# Antibody Fv variants against an Acidobacteriota PilZ domain-containing protein

Target, a PilZ domain-containing protein from unclassified Acidobacteriota: MVPGKTTSRPATSPSRRLTSRVPTPGDVWVYWRCHGREDVSRVRDMSMGGLFIETSEPKDEGVRARLDFLVQEGQIRADAEVRHASSGIGLGLKFTALSEQDRPKLAALLTRLRAARNSH

Starting Fv, numbered sequentially along each chain: VH: EVQLVQSGAEVKKPGESLKISCKGSGYTFEDYKIGWVRQMPGKGLEWMGIIDPEDSNTRYSPSFQGQVTISADKSISTAYLQWSSLKASDTAMYYCARNEGFFFYLDFWGQGTLVTVSS VL: DIVMTQSPDSLAVSLGERATINCKSSQSVLHKKANIHFLAWYQQKPGQPPKLLIYWGNFLASGVPDRFSGSGSGTDFTLTISSLQAEDVAVYYCQQSLGEPLTFGQGTKVEIK

Predicted structure:
């Protein structure tokens, strides 16, 4: 079962709440580009520090990727590094750069996704 | 600050060659594609094509395929638009613009290069 | 090619009044997986390059005044200037980016009445 509406809003500061991974109960999609390959993949879960994307593309750990989120908060651009590759399942990515303009949009996205989870 | 600075205006005769440039700064040049847009005098905007500076993969609008060459040199953060033999009908303003990934919307534009081709 | 058709070709509006520009695409510009309309609006003031106003149909680009708004879905889109200002005199273009070649509408010239 995807973690969801089993608890009230987590306590403590907004930054702590935003560092934990949250499932994406609706469709969250990201455009990503890595070594000349580009695709649009579904995000399985995400936090302020990273995300897991569903893809069968094999990529080595440490490889750089550029991300553009396709979300209602507007365009969010990030650089990321492949931290984990699960063959045939997906890629775990850690954000390495995010502009000052886009950081608030990512936080708003995560707030919305957590609120959707909690309303179940 | 993201900037695209284009080479200066050109006055040419029919049959001459020309290569105009678009230099990007304030961002990692090879992370974004560069598109070229033509605007004929008093007319609207026409997408000519796009290049990915990372691998030089280039795509053209069918209307411009074979008419121009789009290229890039990522080592100097510069994209190019080039004609081997200009025609009077090539008289126009030419813009480069930065493309966003799959979206192809053009978030930053160069100042334009006016090309005038006349006998 | 996805044909983009704007209406009207020109529009005269009194200062402070509402200006409305329509854009119709020959086929849907919706990216189905993302549920995002790949539709942008540009402003081109006299003697200047175009400037991005709206992306994805209804999102304001950075630094664009909130009197500008975009709406619509599928094939029918609208740019609205809620209270026209003198500096809004320009030609406005819609553009689809779902498919290559990227295509622009023919443009709508907005003038002060």
């Amino acid at each position: 079962m995807v973690p969801g509406k089993t608890t009230s809003r987590p306590a403590t500061s907004p930054s702590r709440r935003l560092t934990s991974r949250v499932p994406t109960p609706g469709d969250v999609w990201v455009y990503w580009r890595c070594h000349g390959r580009e695709d649009v993949s579904r995000v399985r879960d995400m936090s302020m520090g990273g995300l897991f994307i569903e893809t069968s593309e094999p990529k080595d750990e440490g490889v750089r990727a550029r991300l553009d989120f396709l979300v209602q908060e507007g365009q969010i651009r990030a650089d990321a590094e492949v931290r984990h590759a699960s063959s045939g399942i997906g890629l775990g990515l850690k954000f390495t750069a995010l502009s000052e303009q886009d950081r608030p949009k990512l936080a708003a996205l995560l707030t919305r996704l957590r609120a959707a989870r909690n309303s179940h | 600050e993201v900037q695209l600075v284009q080479s200066g205006a050109e006055v040419k005769k029919p049959g001459e060659s020309l290569k105009i440039s678009c230099k990007g700064s304030g961002y990692t040049f090879e992370d974004y594609k560069i598109g070229w847009v033509r605007q004929m005098p008093g007319k609207g905007l026409e997408w000519m094509g796009i290049i990915d500076p990372e691998d030089s993969n280039t795509r053209y609008s069918p209307s411009f395929q074979g008419q121009v060459t789009i290229s890039a040199d990522k080592s100097i953060s510069t994209a190019y638009l080039q004609w081997s033999s200009l025609k009077a009908s090539d008289t126009a303003m030419y813009y480069c613009a930065r493309n966003e990934g799959f979206f192809f919307y053009l978030d930053f534009w160069g100042q334009g290069t006016l090309v005038t081709v006349s006998s | 090619d996805i044909v983009m058709t704007q209406s009207p070709d020109s529009l005269a509006v009194s200062l402070g009044e509402r200006a409305t520009i329509n854009c119709k695409s020959s086929q849907s510009v919706l990216h189905k997986k993302a549920n995002i309309h790949f539709l942008a609006w540009y402003q081109q003031k006299p003697g200047q390059p175009p400037k991005l106003l709206i992306y994805w149909g209804n999102f304001l680009a950075s630094g664009v005044p909130d009197r500008f708004s975009g709406s619509g879905s599928g094939t029918d889109f609208t740019l609205t200037i809620s209270s026209l200002q003198a500096e809004d005199v320009a030609v406005y273009y819609c553009q689809q980016s779902l498919g290559e070649p990227l295509t622009f509408g023919q443009g709508t010239k907005v003038e002060i009445k």

All structures and outcomes described here were computed, not measured.

## Contacts around target Arg33, Leu70 and Gln72

Heavy D52F replaced a CDR-H2 aspartate that formed a salt bridge with target Arg33 and lay near target Glu38. With this mutation, the Fv was predicted to underperform the starting design, the initial reference. Phe52 packed against Arg33, but packing apparently could not replace the charge pairing.

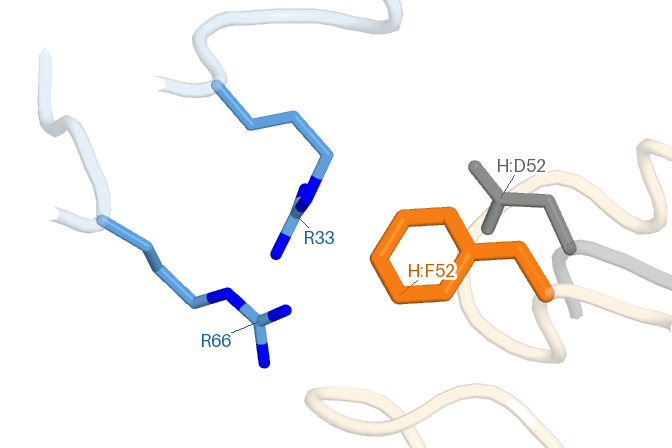
Heavy D52F near target Arg33 and Arg66, with the old side chain gray, the new one orange and target residues blue. These views use one predicted model apiece and draw its polar contacts as dashes; only those that persist from model to model count as bonds in the text.

Light I36E changed a CDR-L1 isoleucine resting on target Leu70. For this variant, predicted binding strength shrank sharply. No reliable pose emerged, plausibly because a carboxylate is costly to bury against leucine.

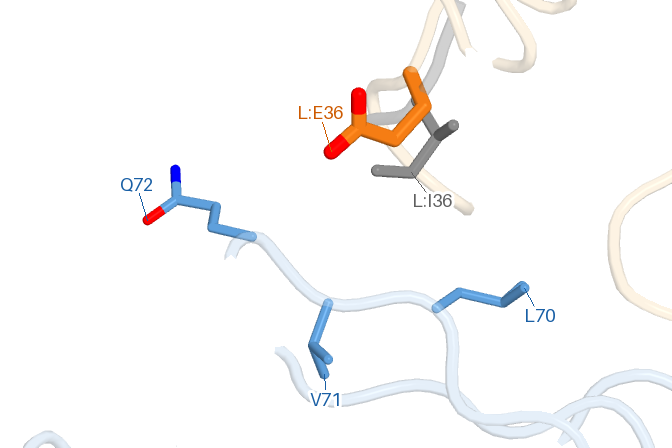
Light I36E laid onto the reference pose, with target Leu70, Val71 and Gln72.

Heavy Y105N/light F59Y altered a tyrosine hydrogen-bonded to target Gln75 and a phenylalanine lying against target Gln72 and Gly74. Relative to the reference, the pair kept predicted affinity near baseline and was not retained. Asn105 made no stable contact, while Tyr59 kept the packing and added a hydrogen bond to the Gln72 backbone. The changes may have offset each other.

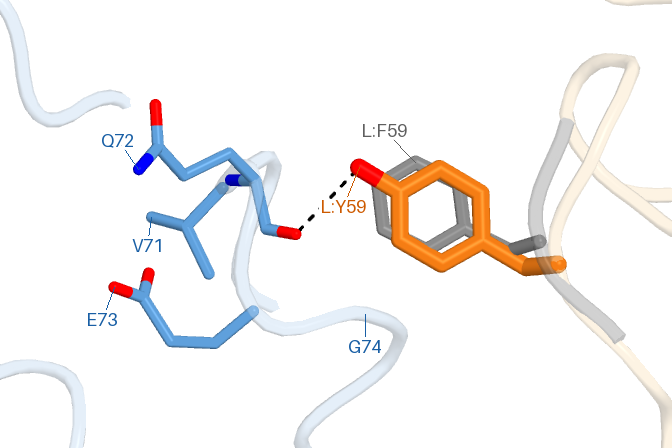
Light F59Y with target Val71, Gln72, Glu73 and Gly74.

Heavy D52G removed the side chain paired with target Arg33. With glycine there, the Fv was expected to bind less well than the reference. Its pose was uncertain, but both mutations at this position suggested a need for the carboxylate.

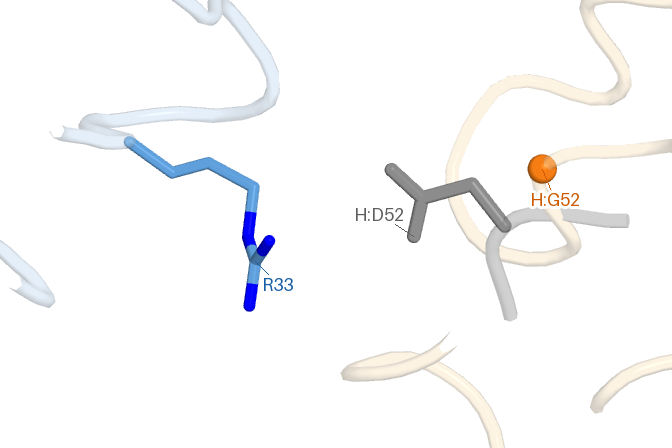
Heavy D52G with target Arg33.

## The light chain beside target Gln75 and Leu70

Light Y55L replaced a framework tyrosine that packed against target Gly74 and Gln75 and hydrogen-bonded to the Gln75 backbone. Modelled binding strength fell steeply, and the Fv could not be placed with confidence. Leucine lacks both the ring and the hydroxyl that presumably secured this contact.

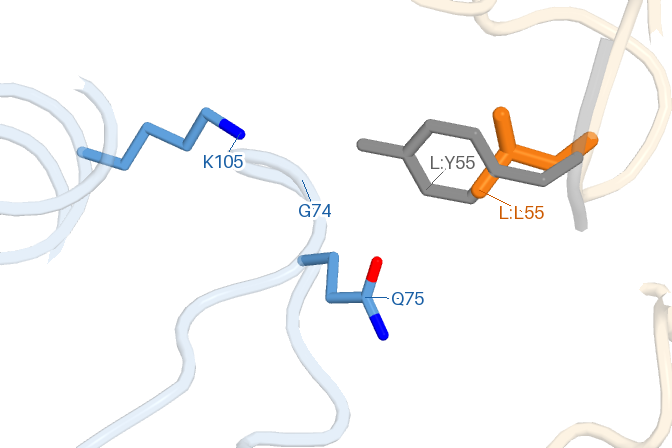
Light Y55L with target Gly74, Gln75 and Lys105.

Heavy Y105F/light Y55D changed two tyrosines hydrogen-bonded to target Gln75. Against the reference, the pair greatly lowered predicted affinity. No dependable pose was found. Losing light Tyr55 could have sufficed, given the leucine result, but the mutations were not separated.

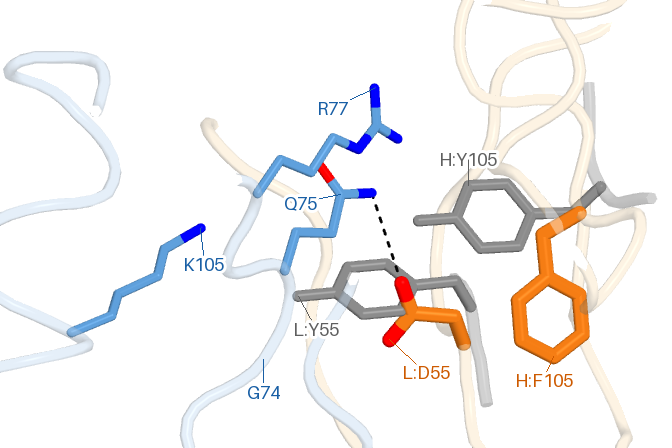
Heavy Y105F/light Y55D with target Gly74, Gln75, Arg77 and Lys105.

Light I36L exchanged the isoleucine on target Leu70 for its isomer. With leucine included, the Fv was predicted to outbind the reference, and it became the new reference. Leu36 touched the same residue, so the contacts did not explain the gain; its different branching may have fitted this nonpolar surface better.

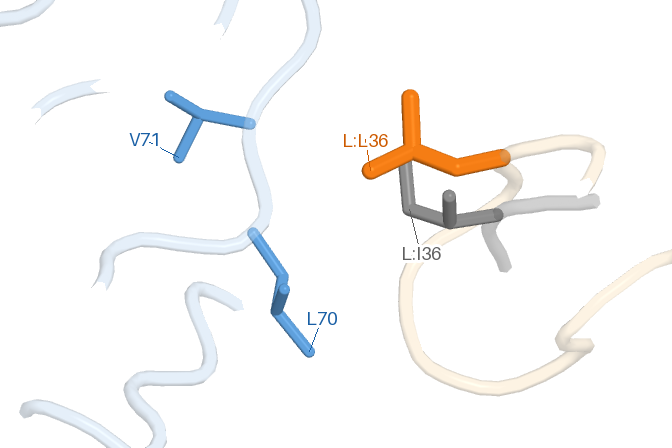
Light I36L with target Leu70 and Val71.

Light Y55K again replaced the tyrosine held against target Gln75. For this variant, computed binding strength dropped substantially. Lys55 hydrogen-bonded to Gln75, but the pose shifted: heavy Phe104 left target Tyr31 and Leu70, and heavy Tyr105 lost its bond to Gln75. A flexible hydrogen-bond donor seemed a poor substitute for the rigid ring.

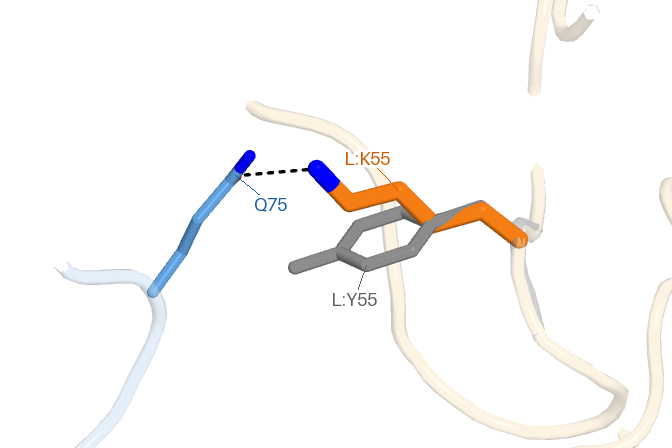
Light Y55K with target Gln75, the reference laid onto the variant's pose.

## Heavy-chain loops on the target's strands

Heavy D31Y/F104S replaced an aspartate that paired with target Arg64, packed on target Arg66 and lay near target Asp79. It also replaced a phenylalanine then resting on target Tyr31, Asp68 and Leu70. Compared with the reference, the pair lowered predicted affinity. The new tyrosine packed against Arg66 and Asp79, whereas Ser104 made no lasting contact. The lost salt bridge, the lost aromatic packing or both could have been responsible.

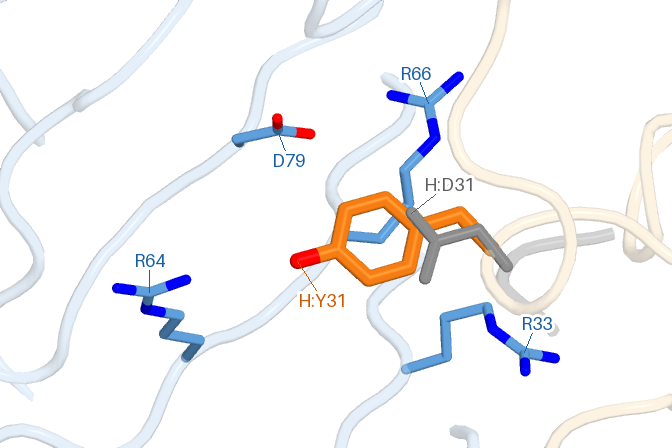
Heavy D31Y with target Arg33, Arg64, Arg66 and Asp79.

Heavy F102P changed a CDR-H3 phenylalanine lying against target Tyr31 and Glu38. With proline present, the Fv was expected to outbind the reference, and the mutation was carried forward alongside light I36L. Pro102 still touched Tyr31, while heavy Phe103 gained contact with target Val40 and heavy Phe104 with target Gln75. The smaller residue may have let its neighbours settle more closely.

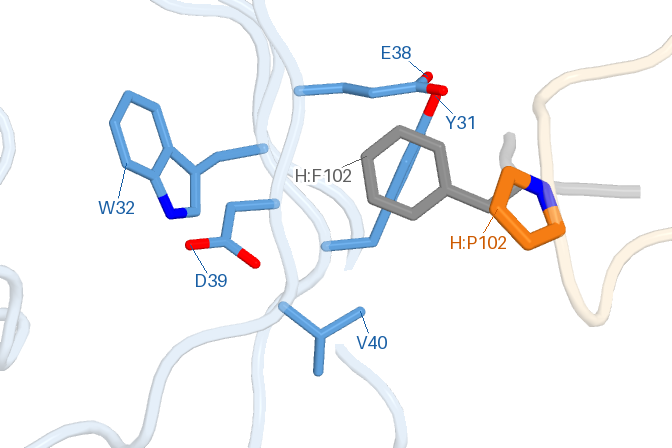
Heavy F102P with target Tyr31, Glu38 and Val40.

Heavy F103W/light G99Q enlarged the ring on target Val40 and replaced a glycine with no steady target contact. Predicted binding strength persisted, and the reference stood. Trp103 remained on Val40 and Gln99 stayed unengaged, suggesting room for a larger ring but little reward.

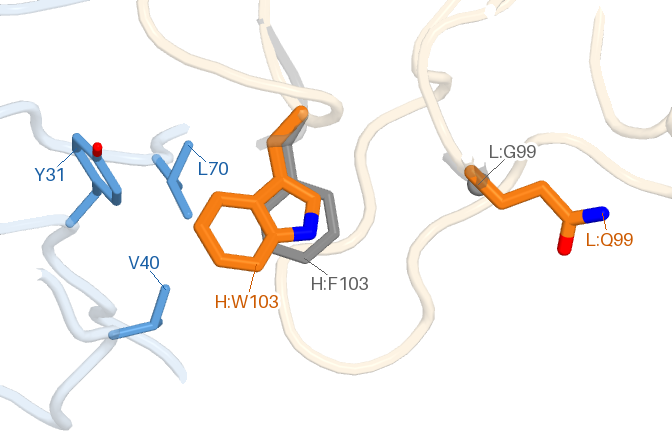
Heavy F103W/light G99Q with target Tyr31, Val40 and Leu70.

## Charged positions of the heavy chain

Heavy K33N/light S62G replaced a lysine salt-bridged to target Glu38 and a serine that grazed target Gln101. With the reference as the baseline, predicted affinity was far lower. Asn33 only brushed target Arg33, and Gly62 had no stable partner. The missing salt bridge was the likelier cause, although neither mutation was tried alone.

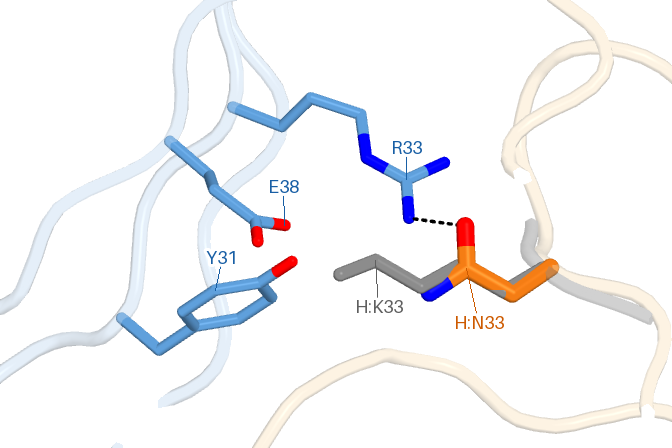
Heavy K33N with target Tyr31, Arg33 and Glu38.

Heavy D107E lengthened an acidic side chain paired with target Arg77. The variant was predicted to track the reference closely and was not adopted. Glu107 did not maintain the salt bridge, which may have been dispensable because heavy Glu100 also paired with Arg77.

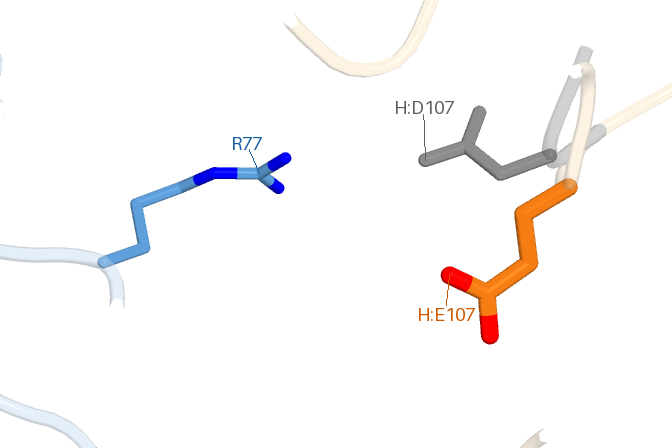
Heavy D107E with target Arg77.

Heavy E30T replaced a glutamate that made a backbone hydrogen bond with target Arg33. Modelled binding strength held steady, leaving the reference unchanged. Thr30 made only marginal contact with Arg33, so the bond and the charge appeared to contribute little.

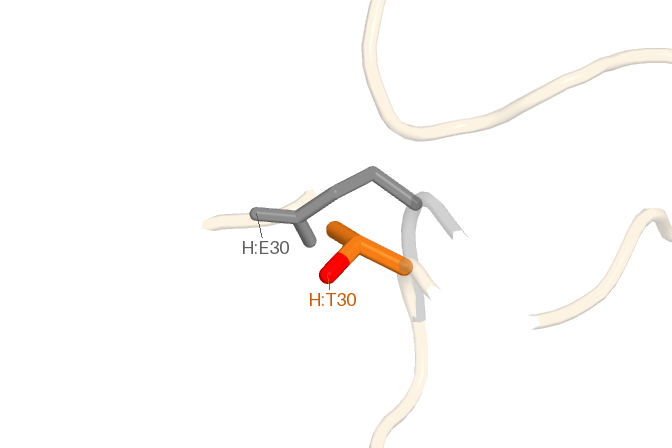
Heavy E30T, with no target residue close enough to be drawn.

## Side chains around target Tyr31, Val40 and Leu70

Heavy F103W/light W56M changed the phenylalanine on target Val40 and a CDR-L2 tryptophan spanning target Leu70, Gly74 and Gln75. Against the reference, the pair lowered predicted affinity drastically. No trustworthy pose resulted. Because F103W had been tolerated in another pairing, loss of the broad Trp56 ring was the more probable cause.

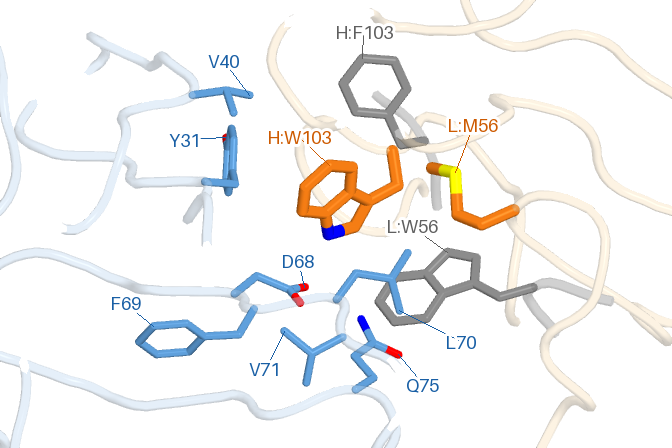
Heavy F103W/light W56M with target Val40, Leu70 and Gln75.

Heavy P102L/light H31F replaced the proline on target Tyr31 and a CDR-L1 histidine without a steady partner. With both included, the Fv was predicted to outbind the reference, which it replaced. Leu102 scarcely reached Tyr31, but light Phe31 packed on target Leu70 and light Ala34 regained contact there. Fuller nonpolar cover of Leu70 may have helped, though neither mutation could be credited alone.

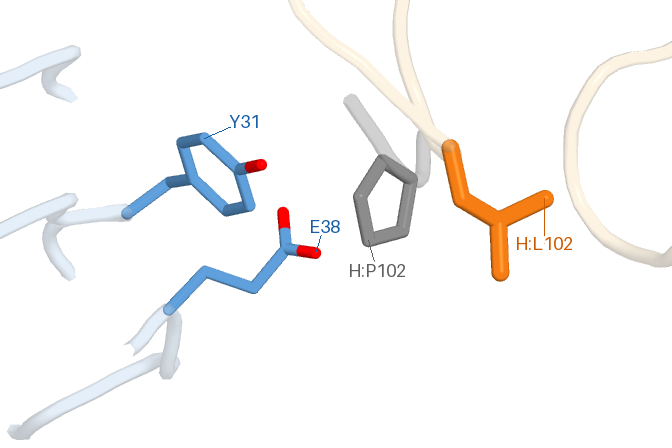
Heavy P102L with target Tyr31 and Glu38.

## The interface as a whole

The best design carried heavy F102L and light H31F/I36L. It had a confidently modelled interface and was predicted to bind far better than the starting Fv.

Final sequence: VH: EVQLVQSGAEVKKPGESLKISCKGSGYTFEDYKIGWVRQMPGKGLEWMGIIDPEDSNTRYSPSFQGQVTISADKSISTAYLQWSSLKASDTAMYYCARNEGLFFYLDFWGQGTLVTVSS VL: DIVMTQSPDSLAVSLGERATINCKSSQSVLFKKANLHFLAWYQQKPGQPPKLLIYWGNFLASGVPDRFSGSGSGTDFTLTISSLQAEDVAVYYCQQSLGEPLTFGQGTKVEIK

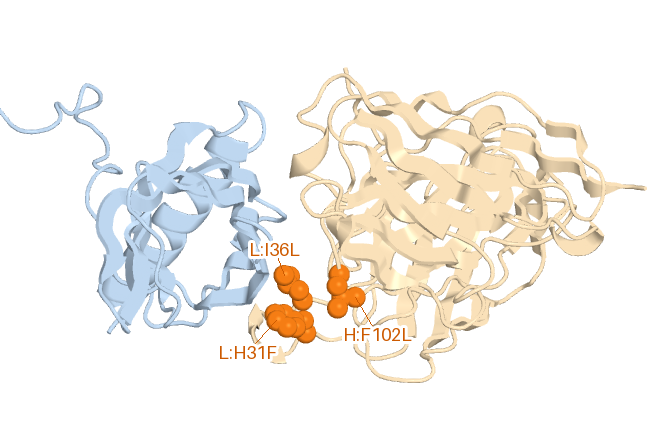
The final complex, with the target pale blue, the Fv pale orange and side chains differing from the start as orange spheres.

The predictions favored nonpolar cover of target Leu70, with leucine at light 36 and possibly phenylalanine at light 31. Beside target Gln75, they favored tyrosine at light 55 and probably tryptophan at light 56. In CDR-H3, they preferred a residue smaller than phenylalanine at heavy 102, with aromatic rings retained at heavy 103 and 104, over target Val40 and Tyr31 respectively.

They also favored complementary charges: heavy Asp52 opposite target Arg33 and, less certainly, heavy Lys33 opposite target Glu38. Heavy 30 and 107 tolerated the mutations tried. The changes to avoid, according to the models, were placing an acid against Leu70, removing the aromatic rings beside Gln75 and neutralizing those charged heavy-chain partners of Arg33 and Glu38.